Mutational analysis of a nanobody designed against a helix-turn-helix protein

The target was a helix-turn-helix domain-containing protein from Corynebacterium.

Target sequence: MTYQIRPQVLDKIRADRGLSSDEHLARELGLSLGTISGIRRGRQPSFATAMKLIQAARITDIRAAVVRTAEPLAA

Starting nanobody, numbered sequentially along the chain: QVQLQESGGGLVQAGGSLRLSCAASGNVSGIIGMGWYRQAPGKEREFVAAILGDWAEFYADSVKGRFTISRDNAKNTVYLQMNSLKPEDTAVYYCASSTPDYWGQGTQVTVSS

In silico complex, binder last:
Amino acid sequence: MTYQIRPQVLDKIRADRGLSSDEHLARELGLSLGTISGIRRGRQPSFATAMKLIQAARITDIRAAVVRTAEPLAA
Amino acid sequence: QVQLQESGGGLVQAGGSLRLSCAASGNVSGIIGMGWYRQAPGKEREFVAAILGDWAEFYADSVKGRFTISRDNAKNTVYLQMNSLKPEDTAVYYCASSTPDYWGQGTQVTVSS
């Protein structure tokens, strides 16, 4: 069983912080652009990266941030 | 404002099993993730396993298939079932909440060959 970050998490951080691109998002969080791009394509991140994103998005309901691979990602 | 208390560590022979517990107390309503890290002497602390909410489980590759994490939400307690233990699993095991915002004091696990 694998887990994916909902793309909406990334979009929320960008909106909250006024970041115009995923490149700016990656720089803001100290992540690579490749990491961000992989997450948007459904790659499961490390736990540390997952928690960094969830905390940066200020999400308290895990189901708003994470989905199992058996469930479709929200487009 | 969160206290984490580990228990269940000890000495076990290779191939054996142990079950670690981590109880959270204090202001626990904001905790969405809890997990385990370990540190062997002279090494960096490394990720072992974590659970987000009560269902999203994460494991290091080195423990996948041998360790199982679970959470009792009513007790705010996380468990790490460790099976097929190896001497390489010898370390101090630390419970952590969130992306390690709070840490327990650690519990020693020693696996003899």

All structures were predictions, and the effects on binding were computed from their interfaces rather than measured.

Step 1 changed the nanobody's Glu57 to Lys in CDR2 and Thr99 to Ile in CDR3, and the variant was expected to be a weaker binder than the starting design. Glu57 had made a backbone hydrogen bond to target Tyr3, while Thr99 had only grazed target Met51 and Gln55. The variant could not be placed reliably, so the starting design remained the current lead.

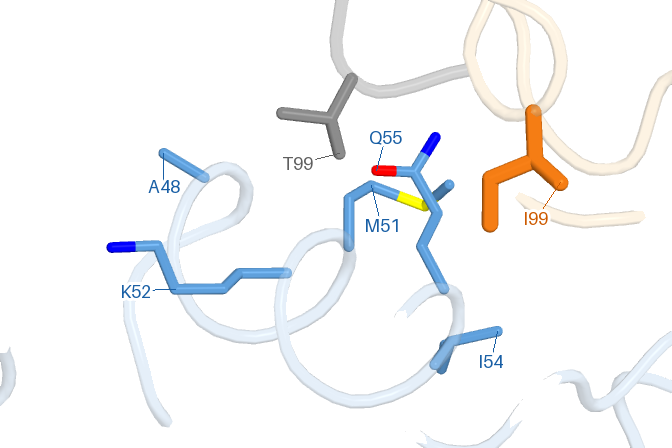
Thr99 to Ile near target Met51 and Gln55, with the old side chain gray, the new one orange and target residues blue. The close-ups each come from a single predicted structure, whose polar contacts are dashed; the discussion ignores those that don't recur across predictions.

Step 2 combined Ala50 to Asn and Phe58 to Lys, both in CDR2, and was predicted to be damaging. Both original residues had rested against Phe47 on a target helix, and Phe58 also touched target Gln44. Polar replacements probably suited that aromatic ring poorly, although the binding mode was too uncertain to tell.

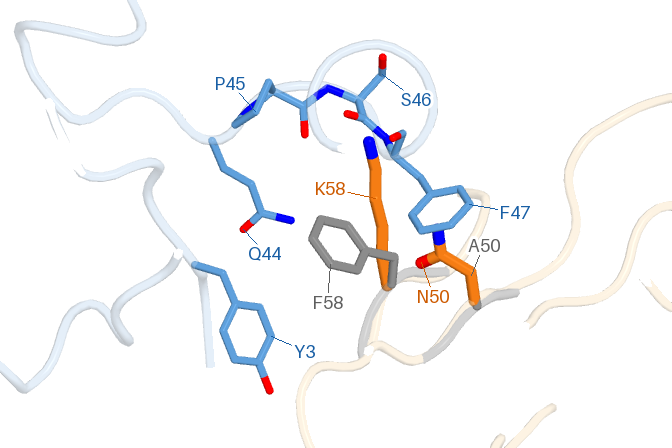
Phe58 to Lys and Ala50 to Asn, with target Gln44 and Phe47.

In step 3, Leu52 to Tyr in CDR2 with Thr99 to Gln was inferior by the score. Leu52 had occupied a hydrophobic patch formed by the target's helical residues Phe47, Met51 and Ile62. A rigid, hydroxyl-bearing ring may have fitted badly there, but no dependable arrangement emerged.

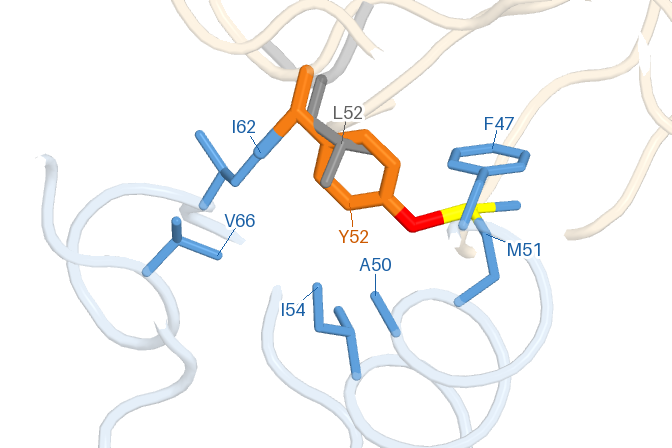
Leu52 to Tyr among target Phe47, Met51, Ile54 and Ile62.

Step 4 introduced Ile32 to Leu in CDR1 and Glu57 to Pro, and the modelled interface deteriorated. Ile32 had leaned on target Met51. Leucine kept its hydrophobic character, whereas proline lacks an amide hydrogen and might have disturbed the backbone bond to target Tyr3. The variant's own contacts were unresolved.

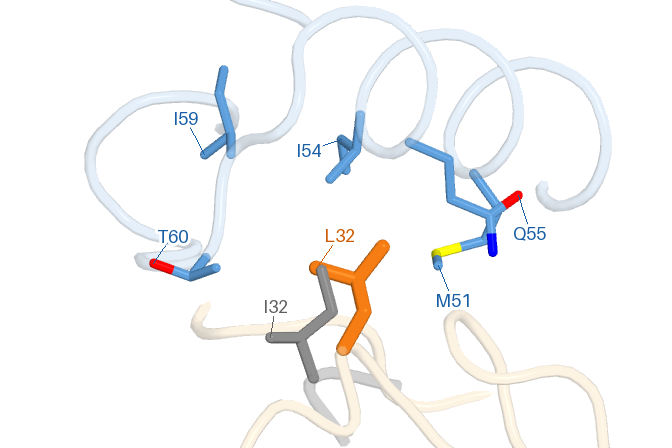
Ile32 to Leu beside target Met51, Ile54 and Gln55.

Gly53 to Asn in CDR2 and Phe58 to Ile, in step 5, were predicted to destabilize the complex. Gly53 had lain at the fringe of target Ile62. Isoleucine preserved hydrophobicity at position 58 but not the flat ring that had met target Phe47, a possible reason why the model found no settled orientation.

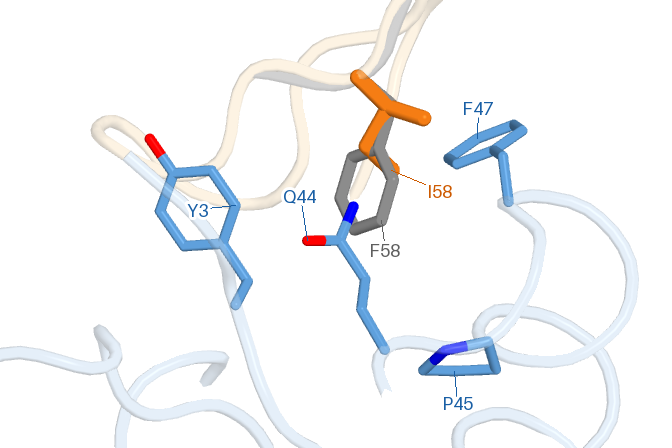
Phe58 to Ile near target Gln44 and Phe47.

Step 6 paired Gly53 to Ser with Ser98 to Ala in CDR3 and gave an inferior score. Ser98 had touched target Met51, and Gly53 had scarcely reached the target. The complex became uncertain, and the earlier contacts did not explain why such small changes mattered.

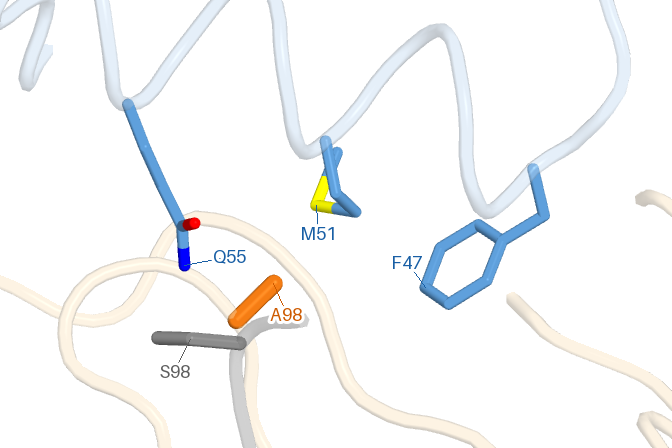
Ser98 to Ala with target Phe47, Met51 and Gln55.

Step 7, Phe58 to Glu with Asp101 to Arg in CDR3, was expected to weaken binding and yielded no trustworthy placement. Asp101 had made no consistent contact with the target. The likelier cause was therefore the exchange of a ring for a carboxylate beside target Phe47, though this was not tested alone.

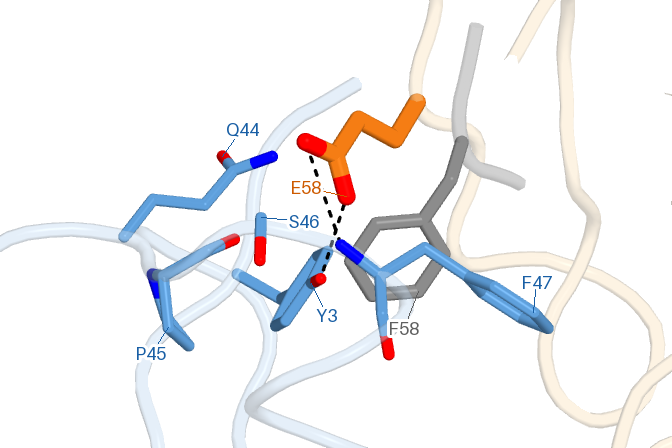
Phe58 to Glu near target Gln44, Ser46 and Phe47.

With Gly53 to Leu and Thr99 to Pro in step 8, the modelled interface deteriorated. The original residues had been marginal contacts, Gly53 with target Ile62 and Thr99 with target Met51 and Gln55. Both mutations restrict backbone freedom and might have reshaped the loops, but the binding geometry was left undefined.

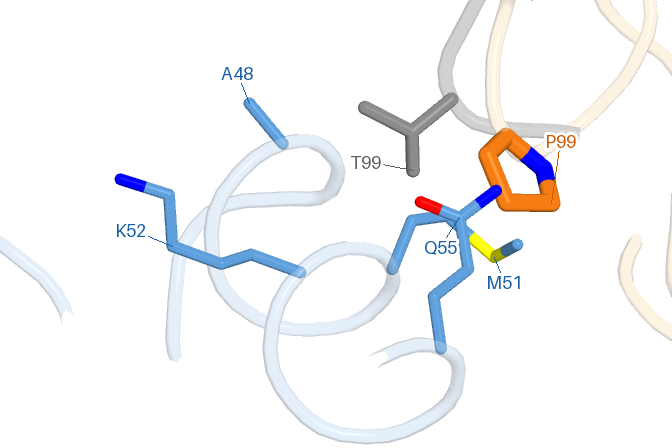
Thr99 to Pro near target Met51 and Gln55.

Step 9 made Leu52 to Phe and Glu57 to Asp, a pair predicted to be damaging. Aspartate kept the charge beside target Tyr3 on a shorter side chain, while phenylalanine brought a ring to the patch around target Met51. No reliable complex was obtained, suggesting that hydrophobicity alone might not suffice at position 52.

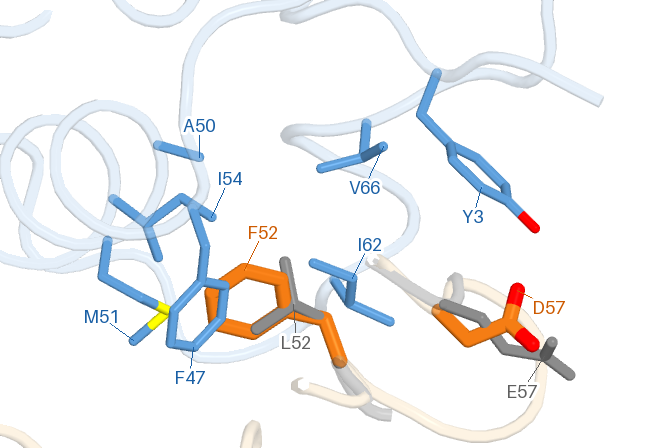
Leu52 to Phe and Glu57 to Asp, with target Tyr3, Phe47, Met51 and Ile62.

Step 10 brought together Gly53 to Ser and Glu57 to Pro, and the result was inferior to the current lead. The nanobody's position on the target was uncertain. Stiffening CDR2 between its contacts with target Ile62 and Tyr3 was one possible explanation.

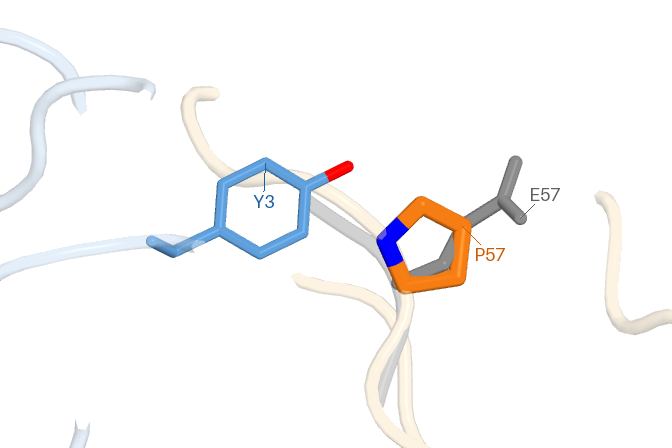
Glu57 to Pro beside target Tyr3.

In step 11, Ile32 to Phe and Leu52 to Met were predicted to destabilize the complex. Both original side chains had lain against target Met51. The replacements were still nonpolar but reached further and may have crowded this surface, although the model was too uncertain to show it.

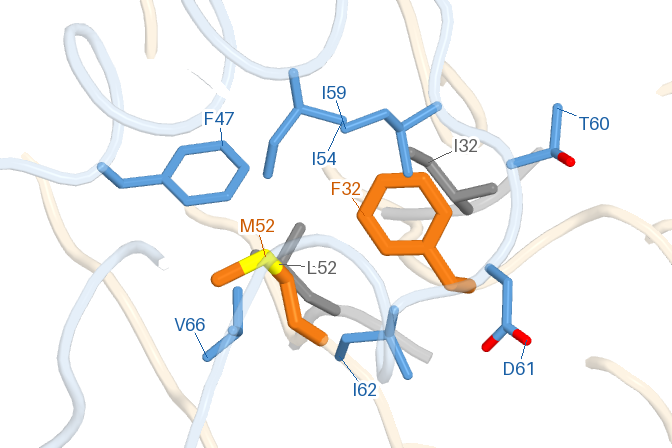
Leu52 to Met and Ile32 to Phe, with target Phe47, Ile54 and Ile62.

Step 12 changed Ala56 to Glu in CDR2 and Glu57 to Asp, giving what was expected to be a weaker binder with no well-defined docking. Ala56 had sat against Tyr3 on a target strand. A charged group in place of its methyl plausibly matched that aromatic surface less well.

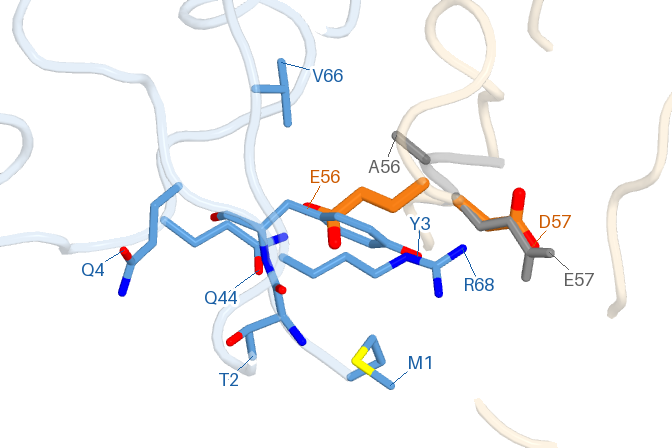
Ala56 to Glu and Glu57 to Asp, with target Tyr3, Val66 and Arg68.

Leu52 to Phe with Thr99 to Ser, in step 13, was inferior by the score and could not be positioned with confidence. Serine removed only a methyl group from a peripheral residue. Together with steps 3 and 9, this suggested that a ring at position 52 fitted poorly among target Phe47, Met51 and Ile62.

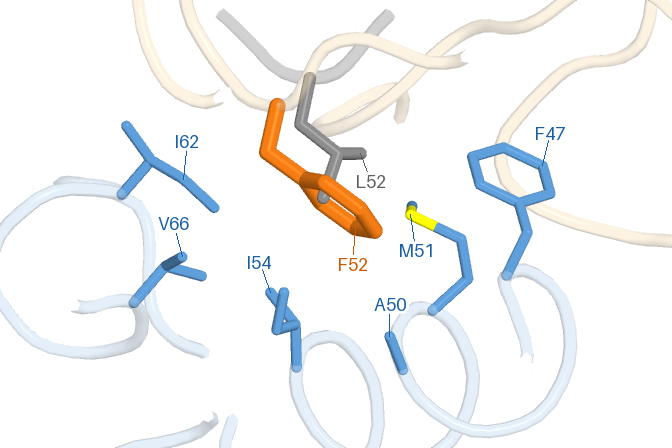
Leu52 to Phe among target Phe47, Met51, Ile54 and Ile62.

Step 14 introduced Ser98 to Tyr and Thr99 to Tyr, which were predicted to be tolerated, leaving the score about the same. Tyr98 kept the contact with target Met51 and extended to target Phe47. Tyr99 lay against target Gln55 and hydrogen bonded to its backbone. These gains were apparently offset elsewhere, as Ile32 left target Met51 and Glu57 lost its bond to target Tyr3. The starting design remained the current lead.

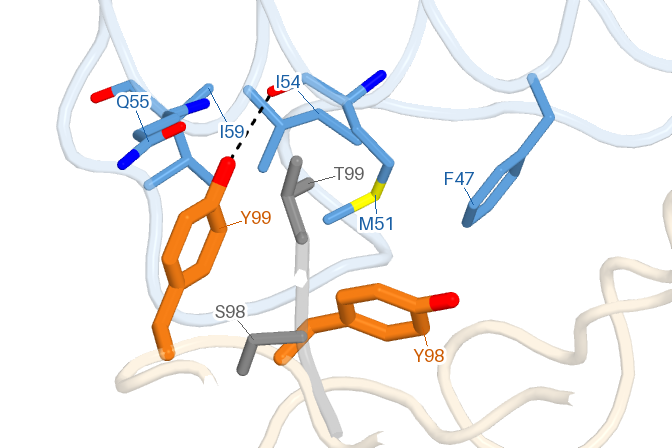
Ser98 to Tyr and Thr99 to Tyr, with target Phe47, Met51 and Gln55.

Step 15 combined Leu52 to Ile and Ala56 to Val, and the modelled interface improved greatly. Ile52 retained target Phe47, Met51 and Ile62 and also reached target Ile54. Val56 kept target Tyr3 and added Val66, while the nanobody's Phe58 gained a contact with target Ser46. The beta-branched side chains seemed to fill the nonpolar surface more completely, although their contributions could not be separated. This variant became the current lead.

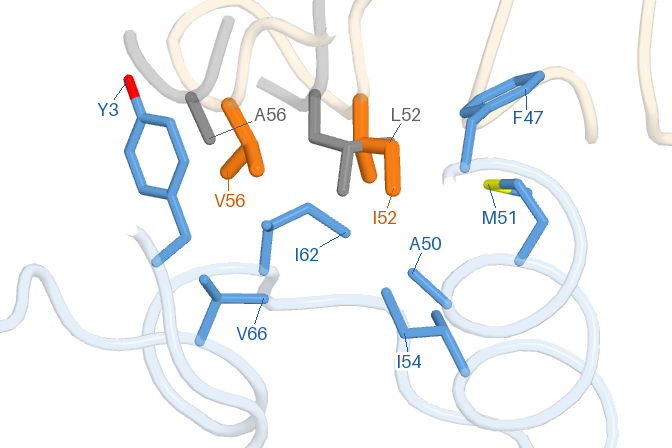
Leu52 to Ile and Ala56 to Val, with target Tyr3, Ile54, Ile62 and Val66.

In step 16, Gly33 to Ser in CDR1 and Gly53 to Asp were predicted to be advantageous. Where the glycines had barely made contact, Ser33 now pressed against target Phe47 and Met51, and Asp53 against target Ile62. Ile32 lost a contact with target Ile62, and Ser98 with target Met51. The benefit may have come from filling small gaps, though the contacts did not explain why aspartate succeeded where the pairs containing Asn53, Ser53 or Leu53 had not. Both mutations joined the current lead.

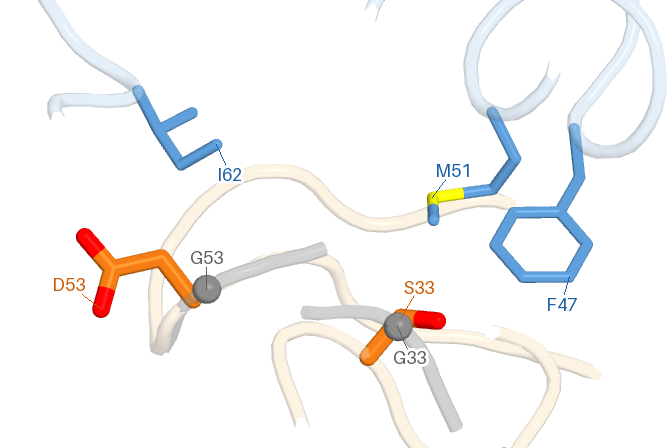
Gly33 to Ser and Gly53 to Asp, with target Phe47, Met51 and Ile62.

Step 17 made Ile32 to Met and Phe58 to Asn, and the variant was expected to be a much weaker binder than the current lead. Ile32 had contacted target Met51, and Phe58 had by now covered target Ser46, Phe47 and Ala50. A small polar amide was unlikely to replace that broad contact, and no credible bound arrangement was found.

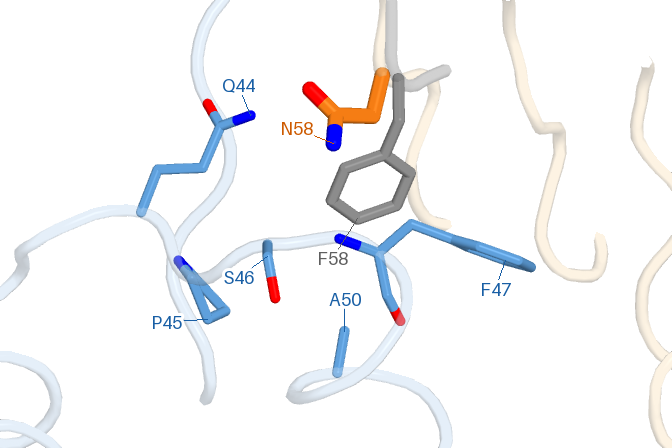
Phe58 to Asn near target Ser46, Phe47 and Ala50.

With Ile32 to Phe and Ile52 to Val in step 18, the modelled interface deteriorated sharply. Phe32 spread from target Met51 onto Ile54 and Ile62, but the shorter Val52 no longer reached target Ile54, and Ser33 lost target Met51. Added bulk in CDR1 apparently could not substitute for the close fit at position 52. Neither mutation was kept.

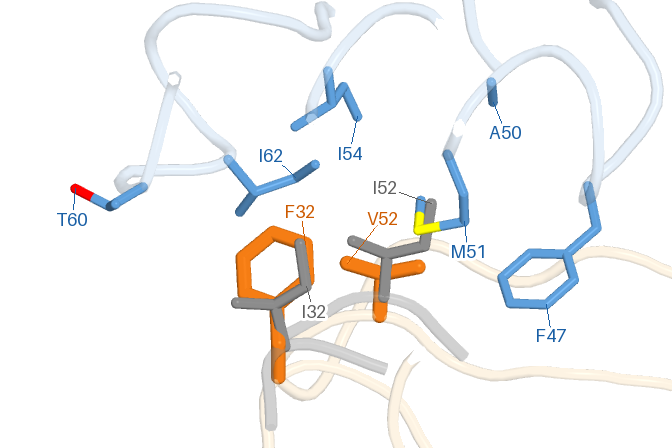
Ile52 to Val and Ile32 to Phe, with target Met51, Ile54 and Ile62.

Step 19 paired Phe58 to Trp with Thr99 to His and was predicted to be strongly damaging. Trp58 kept the existing contacts, added target Tyr3 and hydrogen bonded to the backbone of target Pro45. His99 stayed on target Met51 and added packing and a hydrogen bond with target Gln55. However, Ile52 lost target Ile54, as position 52 had in step 18. Larger residues at the edges may have unseated the center, though the contacts only partly explained so large a decline.

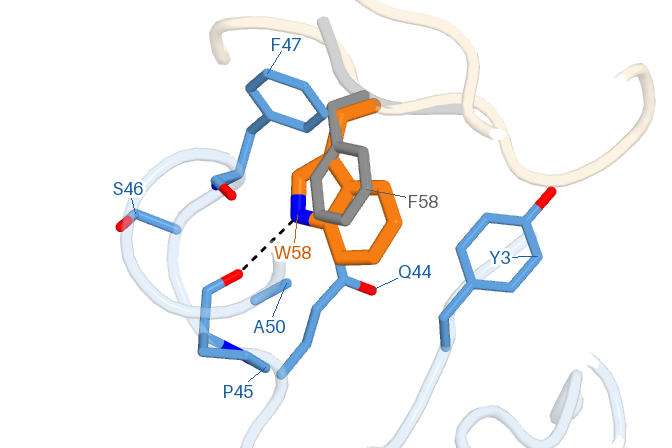
Phe58 to Trp with target Tyr3, Pro45, Ser46, Phe47 and Ala50.

The best design was that of step 16, carrying Gly33 to Ser, Leu52 to Ile, Gly53 to Asp and Ala56 to Val. It was far superior to the starting design by the score, and its interface was predicted with confidence.

Final nanobody: QVQLQESGGGLVQAGGSLRLSCAASGNVSGIISMGWYRQAPGKEREFVAAIIDDWVEFYADSVKGRFTISRDNAKNTVYLQMNSLKPEDTAVYYCASSTPDYWGQGTQVTVSS

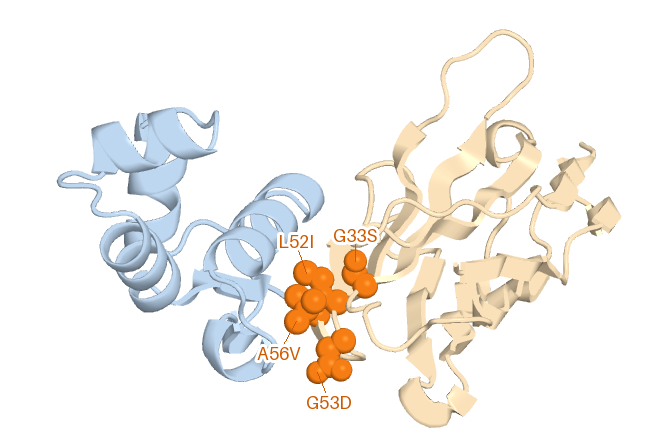
The final complex, with the target pale blue, the nanobody pale orange and side chains differing from the start as orange spheres.

The predictions favored a closely fitted, largely nonpolar interface carried by CDR2. On the target's helical patch of Phe47, Met51, Ile54 and Ile62, they preferred isoleucine at nanobody position 52, flanked by Ile32, Ser33 and Asp53. Target Phe47 was also enclosed by the nanobody's Ala50, Phe58 and framework Phe47, and no variant replacing Phe58 matched the lead. On the target's strands, the favored design set the compact, hydrophobic Val56 against Tyr3 and Val66 and kept the backbone bond from Glu57 to Tyr3. The nanobody's Trp55, never mutated, lay against target Tyr3, Ile62, Arg63, Val66 and Arg68 and made backbone hydrogen bonds to Tyr3 and Arg68.

Because mutations came in pairs, preferences at single positions remained inferences. The predictions argued against rings, methionine or valine at nanobody position 52, polar or charged residues at 50 and 58, glutamate at 56 and proline at 57. Extra hydrogen bonds from CDR3 to target Gln55 brought no net gain, and the models favored keeping the central packing intact over enlarging the rim.